The binder covers a patch of the molybdopterin synthase catalytic subunit from Roseibacillus where the start of a helix lies beside loops and strands bearing two tryptophans. The patch is largely aromatic and aliphatic, with charged residues at its edge.

Target: MFSITTQLIDPAPLIAAVESPSSGALVVFEGRVRNHHLGKDVIALNYTSHPTLAQSEGQKLVDETLAKFPDVEAIAATHRTGYLKVGEKAVAIAVSSPHRPAAFAACDYLAAQLKNRLPVWKEEHFADGEVSWTK

Starting nanobody: EVQLQESGGGLVQAGGSLRLSCAASGSLSRFEFVGWYRQAPGKQREVVAVINSRGSPFYVDSVKGRFTISRDNAKNTVYLQMNSLKPEDTAVYYCNVLYGDSLDDQEWGKGTLVTVSS

Predicted starting complex, target first:
Amino acid sequence: MFSITTQLIDPAPLIAAVESPSSGALVVFEGRVRNHHLGKDVIALNYTSHPTLAQSEGQKLVDETLAKFPDVEAIAATHRTGYLKVGEKAVAIAVSSPHRPAAFAACDYLAAQLKNRLPVWKEEHFADGEVSWTK
Amino acid sequence: EVQLQESGGGLVQAGGSLRLSCAASGSLSRFEFVGWYRQAPGKQREVVAVINSRGSPFYVDSVKGRFTISRDNAKNTVYLQMNSLKPEDTAVYYCNVLYGDSLDDQEWGKGTLVTVSS
């Protein structure tokens, strides 16, 4: 399950969504706003997305990950949009599986795919007043 | 109110190319997302490509590497260069704009037919 939100990310609902008596492993990843990029102090990020496209593409990436890692039982992920301060969570992923190796591998794979393929764009706001954007 | 007018559709053989244009009656720079959608006979309308206000594109997997979206804010026009066309690309192609931060506010063109013969 994948979602886009404008609210602060709480990983607890994601963890609850993937919990199962048959899964001995549960992995959580959080991508958080760092205080620097390219040697400059970052104070905030502004994430923009196409709302329907980001939702559908994110769900496709979750489905691809489940197909690629058939030992994984469940995946839940969310990406936040809007203004985020340093330390706030931009993305959270929860993965459950019977055993540890598949949970870690699937989580790492999905994190990379969301970064590269999700139609979400970020605008970095630096302490010196400069603003730049990346994909 | 922005009005959108598509042009450049037509009949083309498989492997061929077409360039679609969408002229906007107002400033394109106001729209966060501008894009192309298509609807094949009997199918739901689907996204093909979108481009954000900074010129960064997104493509669905079926057209990556073959189609290129661009926007010319000085001419208030968005383009779709379609190369290596396949019969599966046959559809009515629609231009779309999405206002600012509002997800519900959209404008659509009337569409232009693209037919790809085998």

Both chains are numbered sequentially, without an antibody scheme. All structures and effects on binding here are a model's presumably reasonable guesses, not measurements. Each mutant is compared with its parent, the best design so far.

According to the prediction, the N52→R, L98→F, L103→S mutant binds about as well as the parent, which stays. In CDR2, R52 keeps target W121 and also reaches T48 and W133. In CDR3, F98 adds target T52, while the small S103 gives up P51. These gains and losses may cancel.

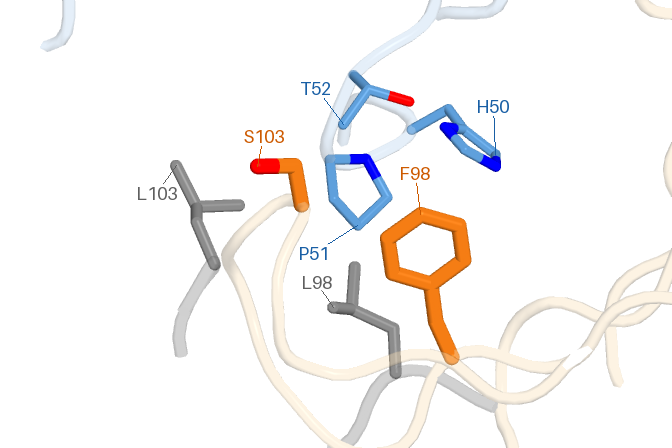
L98→F and L103→S beside target H50, P51 and T52, with old side chains gray, new ones orange and target residues blue. The close-ups each come from a single predicted structure, whose polar contacts are dashed; only those that persist from model to model count as bonds in the text.

Swapping in F58→M and D101→G is predicted to strengthen binding, and both carry forward. In CDR2, M58 keeps target P119 and W121 but trades the helix residues L53 and E57 for V120 and K135. A flexible chain may fit here better than a ring. The CDR3 edit could also contribute, as it removes a charge and leaves G101 grazing target P51.

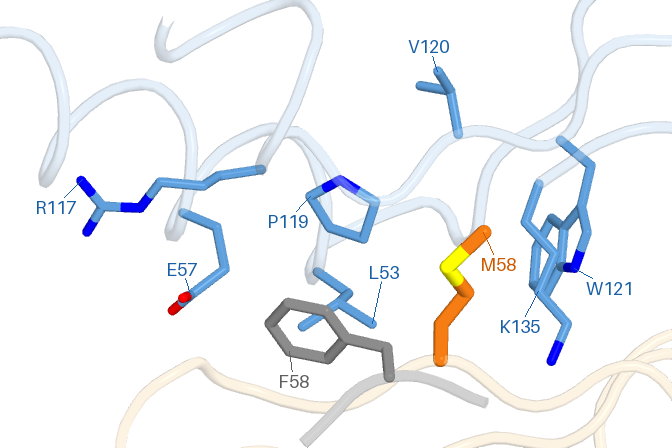
F58→M among target L53, E57, P119, V120 and W121.

Given F33→A and M58→E, the model expects greatly diminished binding and cannot place the binder reliably. Alanine removes the CDR1 ring that lies against target S49, H50, P51 and W121, while glutamate brings a charge to the nonpolar P119 and V120. Either could be costly.

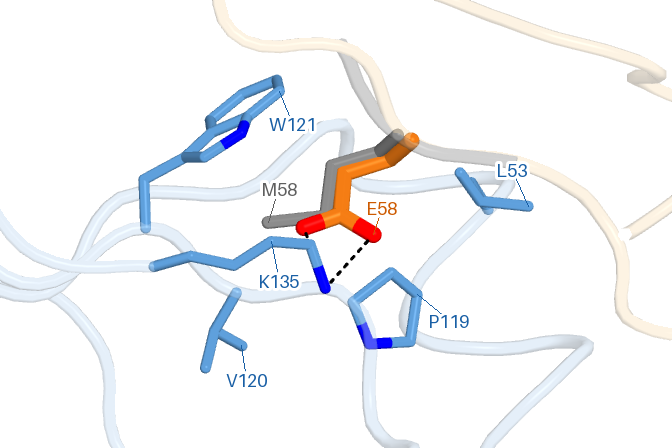
M58→E near target L53, P119, V120, W121 and K135.

The L98→G edit is thought to leave the binder less able to bind. Leucine rests on target H50 and P51, whereas glycine makes no lasting contact, and binder F33 also loses P51. Framework Y37 picks up target H50, apparently too little to replace the missing side chain.

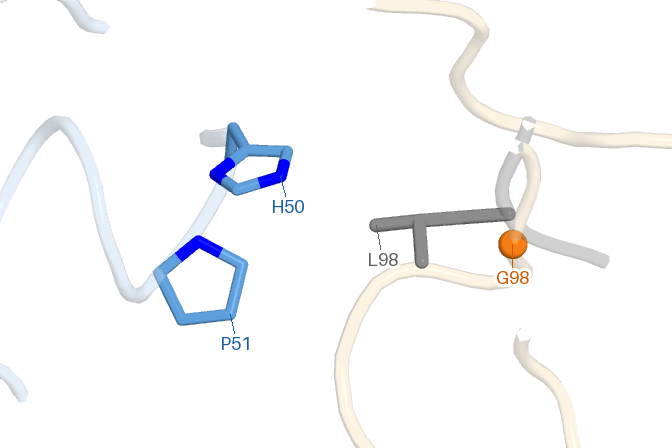
L98→G beside target H50 and P51.

According to the prediction, the F33→Y, L98→M, L103→V mutant binds better, and it becomes the parent. Y33 keeps its ring on target S49, H50 and W121, lets go of P51 and adds a hydrogen bond to the S49 backbone. M98 retains target H50 and P51, while the shorter V103 only brushes P51 and T52. Framework E46 also gains a salt bridge to target K60. The new polar contacts plausibly help, though no single edit can be credited.

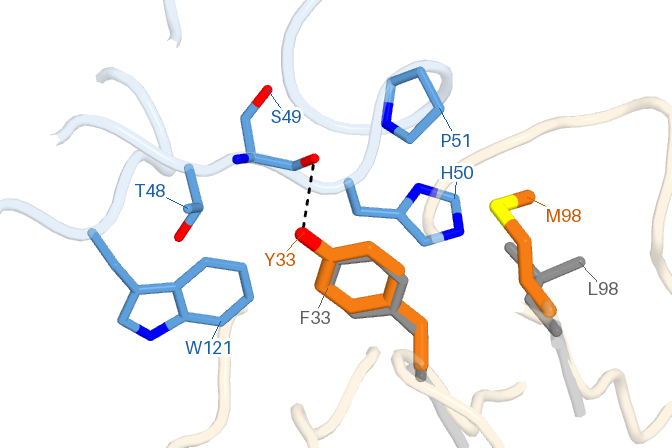
F33→Y and L98→M with target T48, S49, H50, P51 and W121.

Swapping in L28→I is expected to give an equally good binder, so the parent stays. Neither side chain at this CDR1 position holds a contact with the target, which probably explains the indifference.

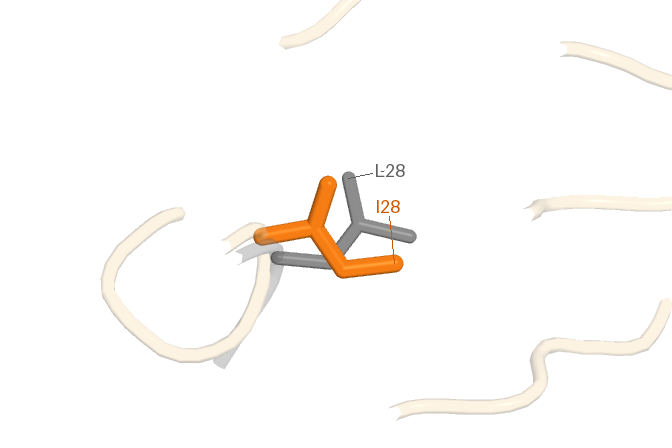
L28→I, with no target residue near enough to draw.

Given Y33→F and Y59→W, the model expects diminished binding. F33 regains target P51 but lacks the hydroxyl that bonds to S49, and the bulkier W59 in CDR2 merely skims target L53 and P119. The lost hydrogen bond is a likely cause, although the tryptophan may share the cost.

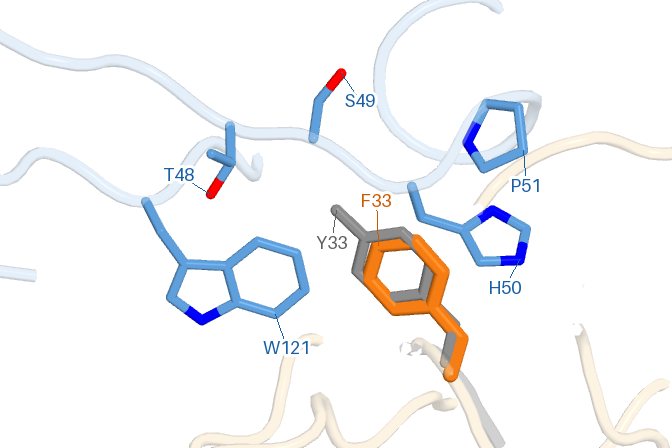
Y33→F with target T48, S49, H50, P51 and W121.

The Y59→F edit is thought to leave the binder better able to bind, and it carries forward. Removing this hydroxyl is the only change, yet both rings only graze target L53, so the contacts do not explain the gain.

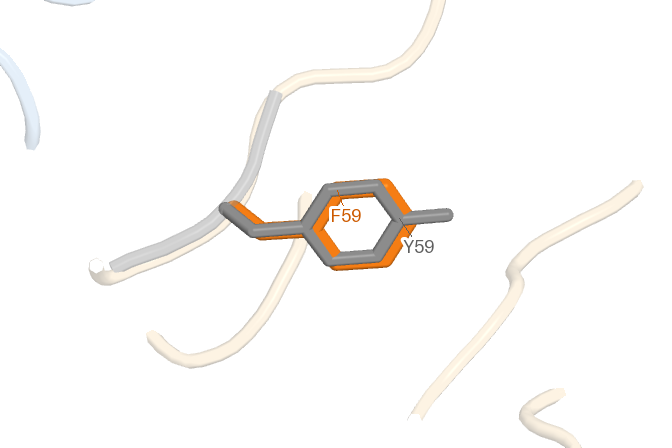
Y59→F, with no target residue close enough to show.

According to the prediction, the N52→L, R54→L mutant binds far worse, with no dependable binding position. In the parent's CDR2, N52 lies on target W121, while R54 lies along W133 and hydrogen-bonds to the K135 backbone. Leucine side chains cannot form such bonds, and nonpolar bulk alone seems a poor substitute beside these tryptophans.

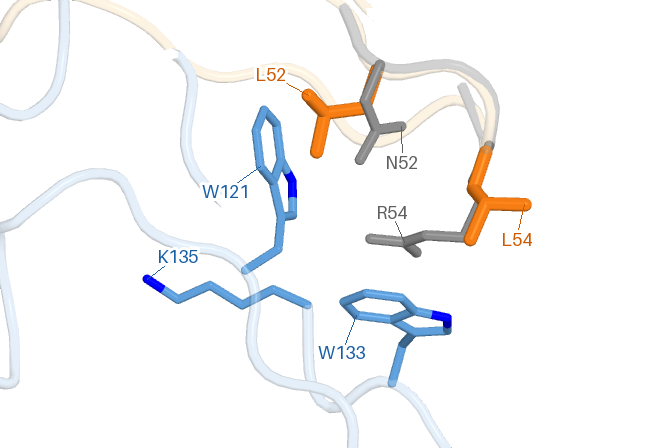
N52→L and R54→L, overlaid on the parent's pose, near target W121, W133 and K135.

Swapping in M58→F and V103→L is predicted to give a much weaker binder, and no convincing complex forms. A rigid ring may disturb the fit of M58 against target P119, V120 and W121, while V103 has little contact to lose. Both edits restore starting residues, however, so their effect seems to depend on the changes made since.

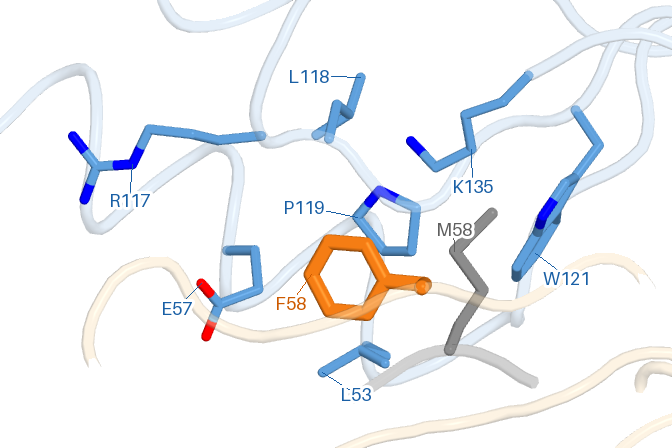
M58→F among target L53, E57, R117, P119 and W121.

Given S56→A and P57→G, the model expects weaker binding. In CDR2, A56 still touches target W121 but loses the serine's hydrogen bond to it. Binder position 57 hardly meets the target either way, though glycine may loosen a loop that proline holds in shape.

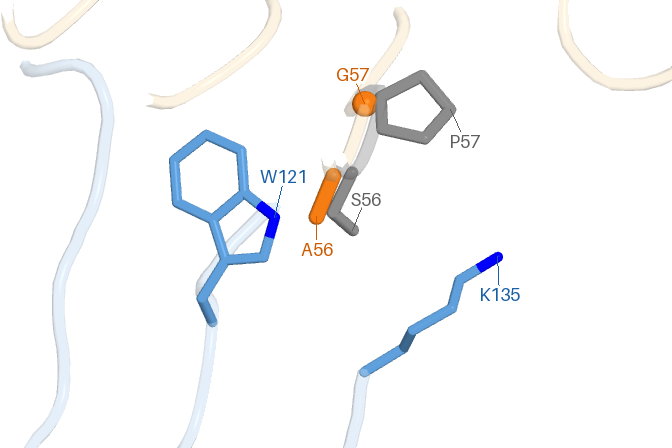
S56→A and P57→G beside target W121 and K135.

The Y33→N and G101→L edits are thought to leave the binder far less able to bind. N33 keeps only target H50, losing W121 and the bond to S49, and binder M98 slips off H50. L101 just brushes target S49 and P51, apparently no compensation for the missing ring.

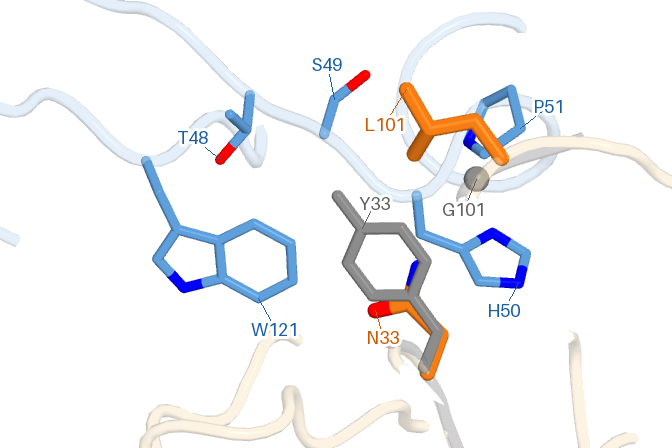
Y33→N and G101→L with target T48, S49, H50, P51 and W121.

According to the prediction, the S56→A, M98→L mutant binds worse than the parent. L98 covers target H50 and P51 as methionine does, and A56 hydrogen-bonds to target W121 through the backbone instead. Both mutants carrying A56 fall behind, which suggests that the serine hydroxyl matters, though neither isolates it.

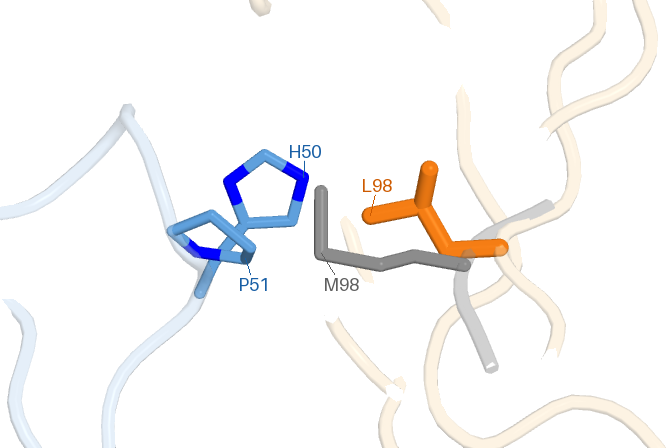
M98→L beside target H50 and P51.

Swapping in V50→L, M58→N and F59→I is expected to weaken binding greatly, leaving the binder's placement uncertain. In the parent's CDR2, V50 touches target H50, M58 covers target P119 to W121, and F59 grazes target L53. The short, polar asparagine probably suits its nonpolar site poorly, and the larger leucine may crowd the histidine.

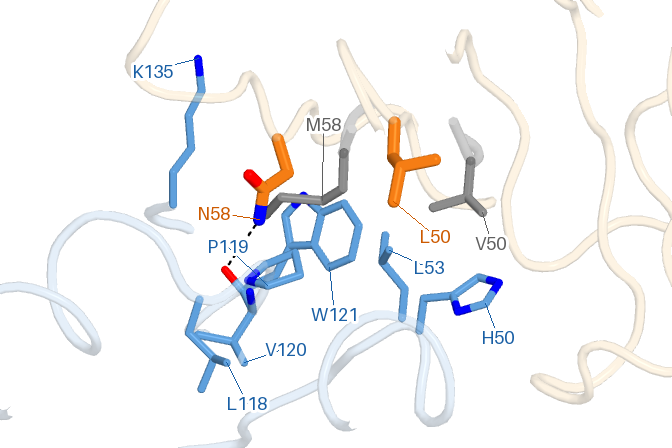
V50→L and M58→N among target H50, L53, P119, V120 and W121.

Given Y33→L and N52→M, the model expects sharply diminished binding and settles on no trustworthy arrangement. Both parent residues touch target W121, and leucine offers neither the tyrosine's flat face nor its bond to target S49. Losing the asparagine's polar amide may add to the cost.

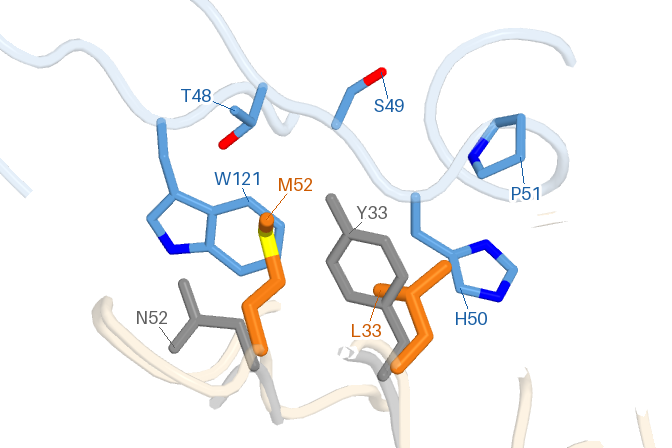
Y33→L and N52→M, overlaid on the parent's pose, with target S49, H50, P51 and W121.

The N52→L and R54→W edits are thought to leave the binder much less able to bind, again without a reliable docking position. Tryptophan might in principle stack on target W133, but it replaces the flexible, charged arginine that reaches the K135 backbone. Since L52 also appears in the earlier double-leucine mutant, it could account for both results.

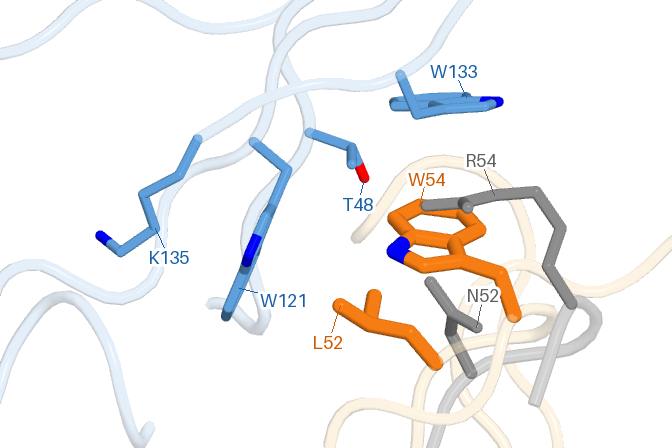
N52→L and R54→W near target T48, W121, W133 and K135.

The best design overall is the Y59→F mutant, which also carries F33→Y, F58→M, L98→M, D101→G and L103→V. It is predicted to bind far better than the starting nanobody, and its interface is modelled with confidence.

Final nanobody: EVQLQESGGGLVQAGGSLRLSCAASGSLSRFEYVGWYRQAPGKQREVVAVINSRGSPMFVDSVKGRFTISRDNAKNTVYLQMNSLKPEDTAVYYCNVMYGGSVDDQEWGKGTLVTVSS

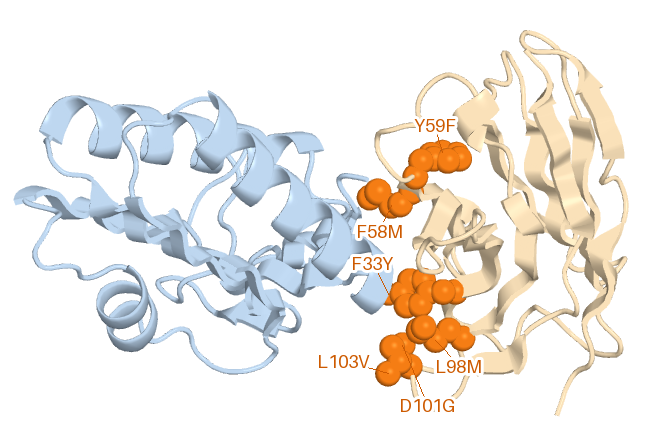
The whole final complex, with the target pale blue, the binder pale orange and side chains that differ from the start as orange spheres.

The predictions favor a binder that surrounds target W121 and covers H50 and P51. On the binder, that means an aromatic ring at 33, preferably tyrosine for its bond to target S49, a flexible methionine at 58 against target P119 to W121, and a sizeable nonpolar side chain at 98. They also favor polar residues beside the target's tryptophans, as in binder N52, R54 and S56, and phenylalanine over tyrosine at 59. At the rim, framework E46 and D61 form salt bridges with target K60 and R117.

They disfavor glycine at binder position 98, loss of the ring at 33, polar or charged residues at 58, hydrophobic replacements at 52 and 54, and removal of the hydroxyl at 56. Apart from the first, these cautions come from combined edits and are less certain for any one position.